A nanobody on the helical face of FliT

The surface covered by this nanobody is a helical face of the flagellar protein FliT from Limnohabitans, where hydrophobic side chains lie among charged ones. All structures and binding outcomes described here are computer predictions, and none has been measured.

The target sequence, which may be one domain of the protein, is: MPSQLIDYYRAIETTSSSMLESAKLGAWEAVIQSEGACAILISQLRHHSQNHALSIEDRHEKRRIMLQILRNDAQIRIMMDPWLEDLEKVMHGGNLVLN

The starting nanobody is: QVQLQESGGGLVQAGDSLRLSCAASGRISSDLVMGWFRQAPGKEREFVAASRFFTIISDSVKGRFTISRNNAKNTVYLQMNSLKPEDTAVYYCVAIDADDLFGDVSESSVKYWGQGTQVTVSS

Backbone model:
């Protein structure tokens, strides 16, 4: 379990990078699994951040991390947009639920 | 420099669905994320959702609301299902500072606000 706020950001960055690599390989089950892991980490981070603040040094690392996650997101979305539209049509008809 | 225009609001019955759209005119800088805030009558503006590699959705609407985007149209969508009277609010499209996204997103996190679109859910 991460013990400091910055460790949550680091874990989310690692998971985001893994998700990008899975998307590059077309491993969509792994992408979905990584999304679930990110959601849990983000929820935990939001809870812990209510009572803690990052140091000035950690705020700089947080900024780098956030920019990298956004770059990963942009790449994943570009790869997924055509597939996501088709997948949503099939999943909506088959109703695959992701939690 | 960036203008956000919401659409899709209206009057609906409890249990109905509604889809909001937001188009951005111009380029959103890489350190911003599009999302939604809402303001119920007599209440403070509150964060609803933001679009990232996956979604960040407030606990109050989790499981009912979904955010998605269309990069080619520079557009973000808020799909609102199982609407309740408590969801009655002005919904604002926003561009949010990414640095705040995983923390406590507040009005100070917002760089650009849309004009808002009214959603009214009658019982």
């Amino acid at each position: 379990m991460p013990s400091q706020l910055i460790d949550y950001y680091r874990a989310i960055e690692t998971t985001s990078s893994s998700m990008l690599e899975s998307a590059k390989l077309g491993a969509w089950e792994a992408v979905i699994q990584s999304e679930g892991a990110c959601a849990i980490l983000i929820s935990q981070l939001r809870h812990h951040s209510q009572n803690h603040a990052l140091s000035i040094e950690d705020r700089h690392e947080k900024r780098r991390i956030m920019l990298q996650i956004l770059r990963n997101d942009a790449q994943i979305r570009i790869m997924m947009d055509p597939w996501l539209e088709d997948l949503e049509k099939v999943m909506h008809g088959g109703n695959l639920v992701l939690n | 420099q960036v203008q956000l225009q919401e659409s899709g609001g209206g009057l609906v019955q409890a249990g109905d669905s509604l889809r909001l759209s937001c188009a951005a005119s111009g380029r959103i800088s890489s350190d911003l994320v599009m999302g939604w805030f809402r303001q119920a009558p007599g209440k403070e503006r509150e964060f609803v959702a933001a679009s990232r590699f996956f979604t960040i959705i407030s606990d109050s609407v989790k499981g009912r609301f979904t955010i998605s985007r269309n990069n080619a149209k520079n557009t973000v969508y808020l799909q609102m299902n199982s609407l309740k009277p408590e969801d009655t609010a002005v919904y604002y499209c926003v561009a949010i500072d990414a640095d705040d996204l995983f923390g406590d997103v507040s009005e100070s996190s917002v760089k650009y606000w849309g004009q808002g679109t009214q959603v009214t859910v009658s019982s």

Residues are numbered sequentially along each chain, with no antibody numbering scheme. In the starting model, the nanobody's CDR2 lays F53 against target M19, D73 and I76, F54 against M19, and I56 against I42. From CDR3, F102 lies among hydrophobic target residues, while D99 and G103 make polar contacts. Each mutant is made from the best design so far, the incumbent, and compared with it.

The F102L mutant is expected to be a weaker binder. In the incumbent, the phenylalanine ring packs against target Y9, I12, I42, L45, M66 and I69. Leucine is also hydrophobic, but it is smaller and not flat, and probably fills this pocket less well. The mutant has no reliable placement on the target, so its own contacts cannot be read.

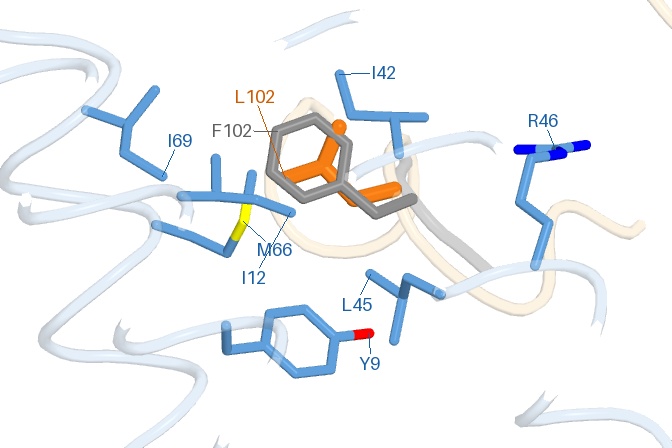
F102L beside target Y9, I12, I42, L45, R46, M66 and I69, with the old side chain gray, the new one orange and the target's residues blue. Throughout, dashed lines are the polar contacts of just the one model drawn; the description keeps to bonds found in a majority of the models.

With F53M/F102Q, the modelled interaction gets much weaker. Two aromatic rings go at once, one from beside target M19, D73 and I76 and the other from the pocket, and the model cannot settle on an arrangement. A polar glutamine seems ill suited to such oily surroundings, though its cost cannot be separated from that of F53M.

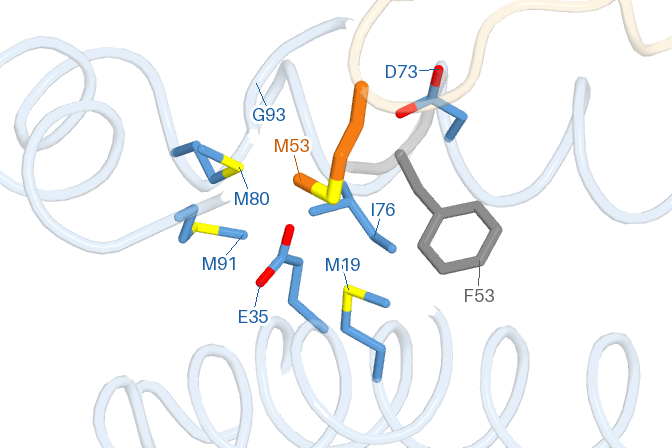
F53M with target M19, E35, D73, I76 and M80 among the residues around it.

S30A/D31L also weakens the modelled interaction. These CDR1 residues lie at the rim, both grazing target L67 and L70, with D31 also near R63. More hydrophobic side chains might seem a match for the leucines, but the mutant is not placed with confidence, and the faint original contacts do not explain the loss.

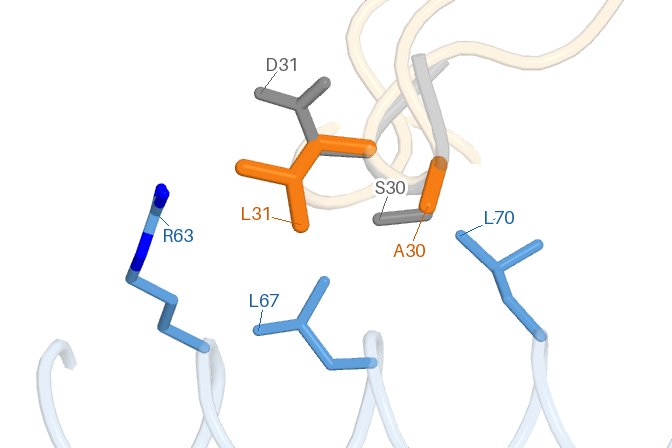
S30A/D31L, laid onto the earlier design's pose, near target R63, L67 and L70.

S30W/F102Y is expected to bind more weakly, and its position on the target is uncertain. Tryptophan adds bulk at the CDR1 rim, while tyrosine keeps the ring at 102 but brings a hydroxyl into a largely nonpolar pocket. Either substitution could be responsible.

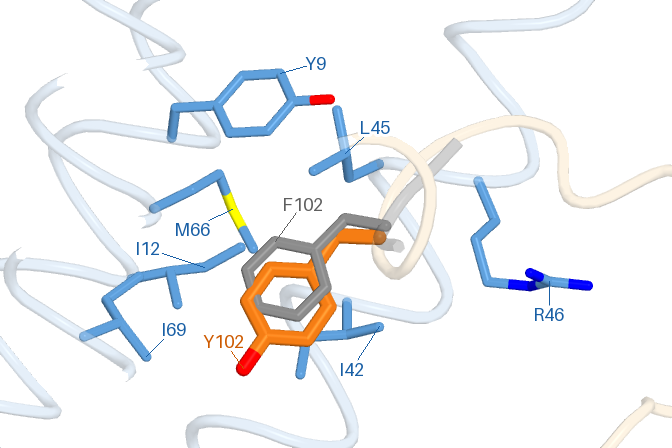
F102Y beside target Y9, I12, I42, L45, R46, M66 and I69.

D99E leaves the modelled interaction about as strong as before. In CDR3, the aspartate forms a salt bridge with target R63 and a backbone hydrogen bond to K62. Glutamate keeps the bridge and packs against both residues, but lacks the hydrogen bond. Elsewhere, binder R52 gains contacts with target L70 and D73. The longer acid appears to fit this pose without adding anything, and the incumbent stays.

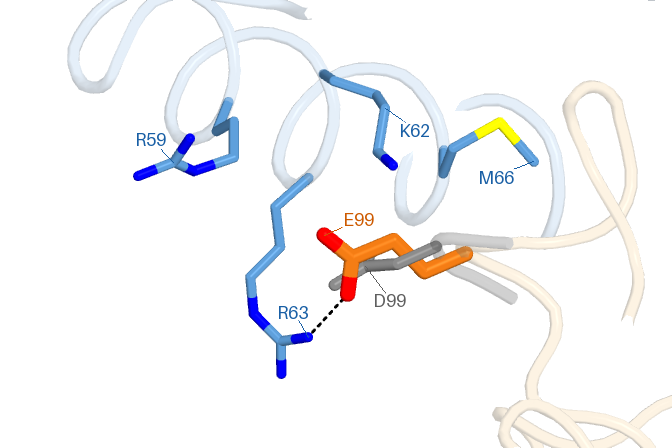
D99E near target R59, K62, R63 and M66.

For F54L/D99S, little change in binding is expected. Leucine at 54 leaves target M19 for E35 and C38. Serine at 99 keeps the backbone hydrogen bond to K62 but gives up the salt bridge with R63. That bridge may be dispensable, although new links from binder R52 to target D73 and from the F102 backbone to R46 could mask its loss.

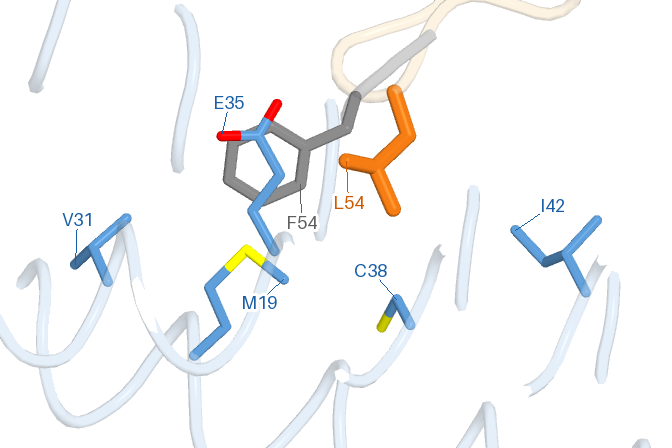
F54L beside target M19, V31, E35, C38 and I42.

F54N is likewise expected to bind about as well as the incumbent. Asparagine gives up the ring's contact with target M19, instead lying against E35 and hydrogen bonding to its backbone, and binder R52 again pairs with D73. Position 54 seems able to exchange hydrophobic packing for a polar contact. The starting design remains the incumbent.

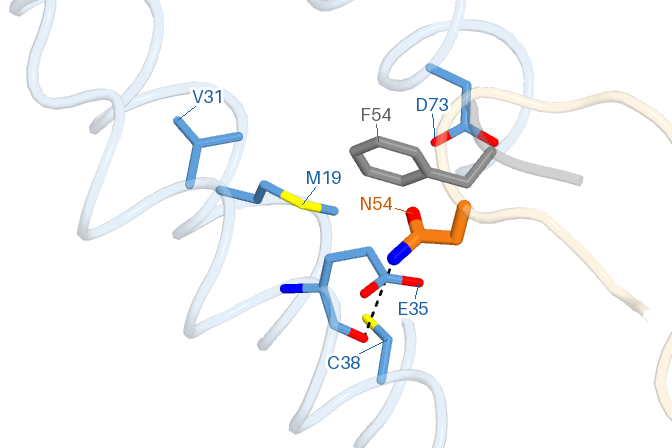
F54N beside target M19, V31, E35, C38 and D73.

The A98W mutant is expected to be a stronger binder, and it becomes the incumbent. Alanine at this CDR3 position reaches only target L70. Tryptophan spreads over M66, I69 and L70 and hydrogen bonds to the backbone of M66, so the gain plausibly comes from a broad ring that covers hydrophobic surface while satisfying its own polar group. The pose shifts as well. Binder F47, in the framework, and I56 come to rest on target R46, and R52 pairs with D73, while V33 leaves L70 and D99 loses its bridge to R63.

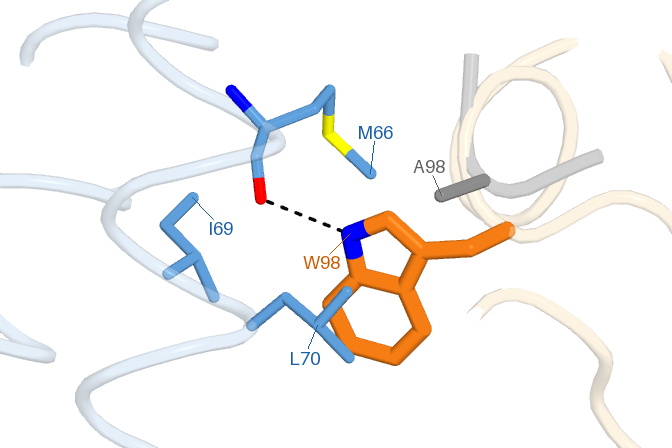
A98W against target M66, I69 and L70.

When D99E is made on this new background, the modelled interaction gets weaker. The aspartate's backbone hydrogen bond to target K62 gives way to packing of glutamate on M66, and the pose moves, taking binder F47 off R46 and F53 off I76 and M80. The same substitution was neutral when it could bridge to R63. Without that partner, the longer acid may simply intrude on the surface that W98 uses.

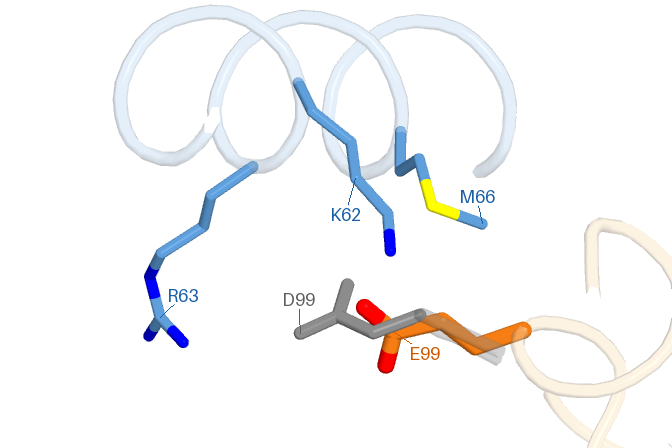
D99E near target K62, R63 and M66.

F102S is expected to be a much weaker binder. Serine is too small and polar to replace the ring's packing on target Y9, I12, I42, M66 and I69, and no dependable pose emerges. Since this single substitution costs more than leucine did on the earlier background, the pocket appears to need both volume and hydrophobicity.

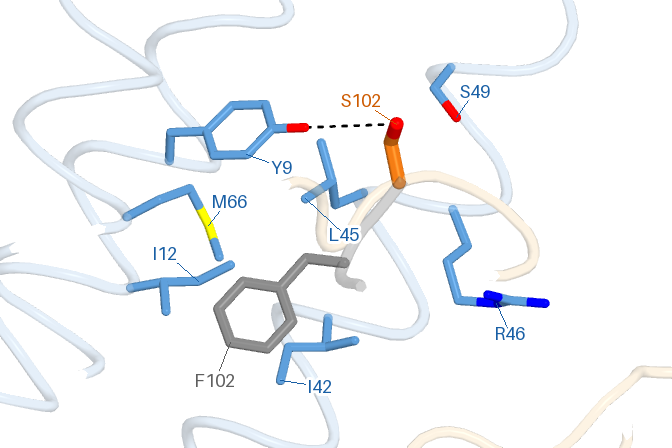
F102S beside target Y9, I12, I42, L45, R46, S49 and M66.

R52K/T55S strengthens the modelled interaction, and both CDR2 substitutions are carried forward. Arginine at 52 forms a salt bridge with target D73 but also lies near the like charge of R77, whereas lysine only brushes L70 and D73. Serine at 55 drops the threonine's hydrogen bond to the target's N99. Binder F53 moves toward D73 from I76 and M80, and F102 exchanges I69 for L45. Relief of repulsion from R77 may help, but the contacts offer no clear explanation, and neither substitution can be credited alone.

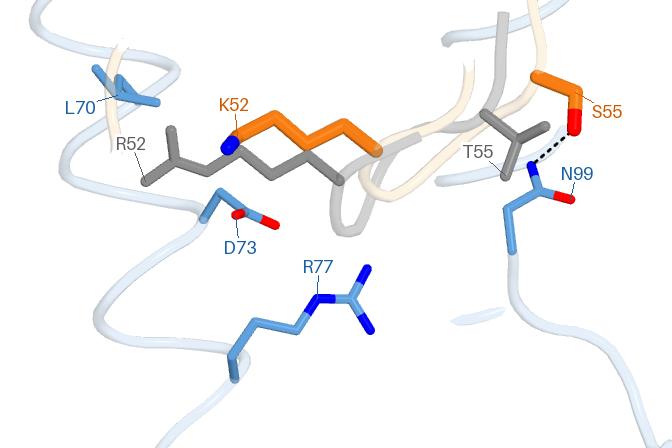
R52K/T55S near target L70, D73, R77 and N99.

With D31N, the nanobody is expected to be a stronger binder, and this mutant takes over as the incumbent. Old and new side chains alike just graze target L70, and the visible gain is that binder K52 now packs on that leucine. Removing a charge beside a hydrophobic patch may help, provided the residue stays small and polar, since leucine here was part of a losing pair. The direct contacts say little.

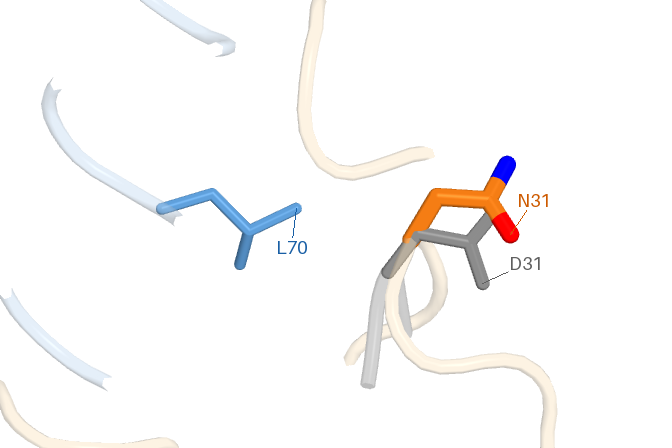
D31N near target L70.

K52I makes the modelled interaction much weaker. Lysine packs on target L70, whereas isoleucine makes only glancing contact with D73 and R77. Binder F47 and I56 lose their hold on R46, and F54 leaves M19. New contacts from the F53 backbone to D73 and from F102 to I69 evidently do not compensate. A long, flexible, positive side chain probably suits this spot between a leucine and an acid better than a short branched one.

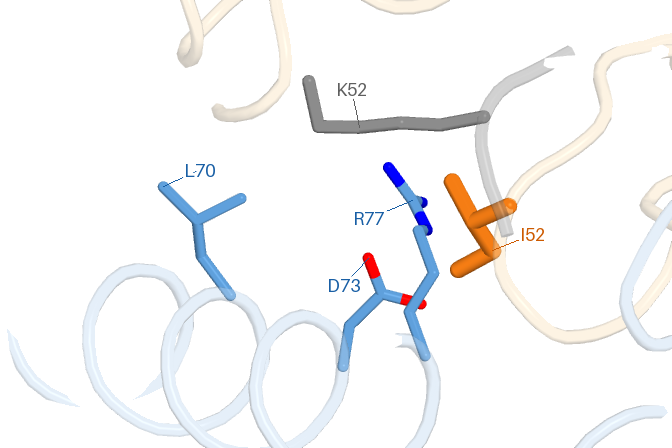
K52I near target L70, D73 and R77.

S30A/D99E is expected to be a weaker binder. Residue 30 skims target L70 either way, while glutamate at 99 again trades the hydrogen bond to K62 for packing on M66. In the shifted pose, binder K52 leaves L70 to pair with D73, F47 leaves R46, and F54 moves from M19 to A39. The resemblance to the preceding D99E mutant points to the glutamate, though S30A may contribute.

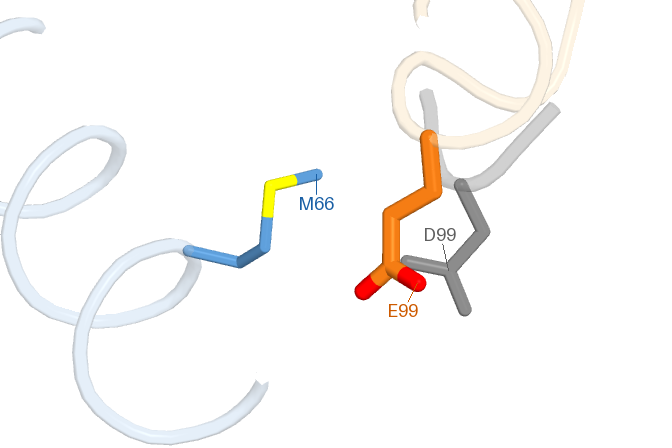
D99E beside target M66, with the old binder laid onto the new pose.

V105H gives a much weaker modelled interaction. This CDR3 valine makes only slight contact with target R46, yet with histidine the binder cannot be placed reliably. So small a contact does not account for the loss, and the valine may instead support the shape of the loop.

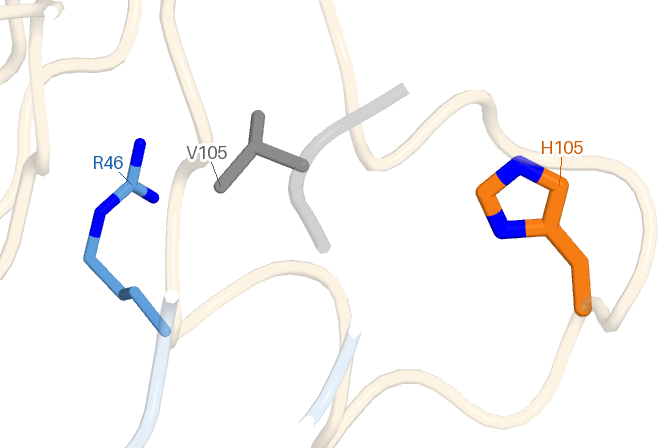
V105H, laid onto the earlier design's pose, near target R46.

The D99E/G103M mutant is expected to be a far weaker binder. Methionine keeps the backbone hydrogen bond that glycine makes to target R46, and glutamate again leaves K62 for M66. As the pose shifts, binder F47, K52 and F54 come away from R46, L70 and M19 respectively, despite a new bridge from K52 to D73. The loss exceeds those of the other D99E mutants, suggesting an added cost from a side chain next to F102.

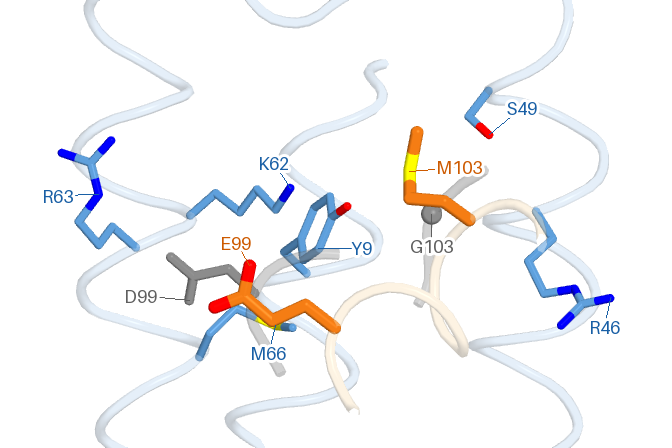
D99E/G103M near target Y9, R46, S49, K62, R63 and M66.

For S30A/G103M, the modelled interaction also gets much weaker. Residue 30 still grazes target L70 and the backbone at 103 still bonds to R46, but the binder shifts, bringing N71 onto R77 and pulling F47 from R46 and F54 from M19. G103M is common to both of these large losses, so the loop may need glycine's small size or backbone freedom, although the substitution is never tested alone.

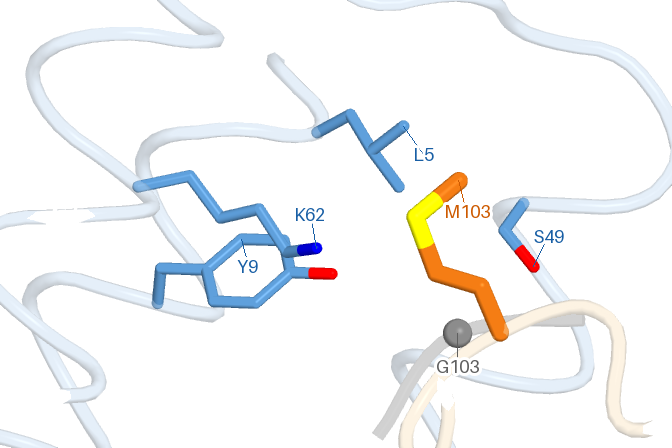
G103M near target L5, Y9, S49 and K62.

The best design overall carries D31N/R52K/T55S/A98W. It is expected to be a much stronger binder than the starting nanobody, and its interface is predicted with moderate confidence.

Its sequence is: QVQLQESGGGLVQAGDSLRLSCAASGRISSNLVMGWFRQAPGKEREFVAASKFFSIISDSVKGRFTISRNNAKNTVYLQMNSLKPEDTAVYYCVAIDWDDLFGDVSESSVKYWGQGTQVTVSS

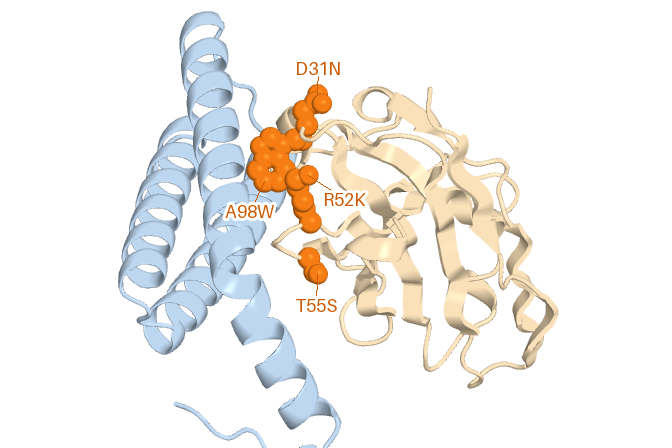
The whole final complex, with the target pale blue, the binder pale orange and the side chains that differ from the start as orange spheres.

On this face of FliT, the predictions favor large hydrophobic rings from CDR3: phenylalanine at 102 in the pocket of target Y9, I12, I42, L45 and M66, and tryptophan at 98 across M66, I69 and L70. Around them they favor a short residue at 99 and glycine at 103, whose backbones bond to target K62 and R46, with valine kept at 105. In the final model, binder F53 covers target M19, D73, I76 and M80, while F47 and I56 rest on R46. Lysine is favored at 52, tested together with serine at 55, and asparagine at 31. Position 54 appears tolerant, at least in the starting pose.

The predictions disfavor a smaller or polar residue at 102, isoleucine at 52, histidine at 105, glutamate at 99 once W98 is present and, less certainly, methionine at 103. A salt bridge to target D73 is a poor guide, since it appears in stronger, unchanged and weaker mutants alike. The favored designs fill the hydrophobic patches while keeping the surrounding loops seated.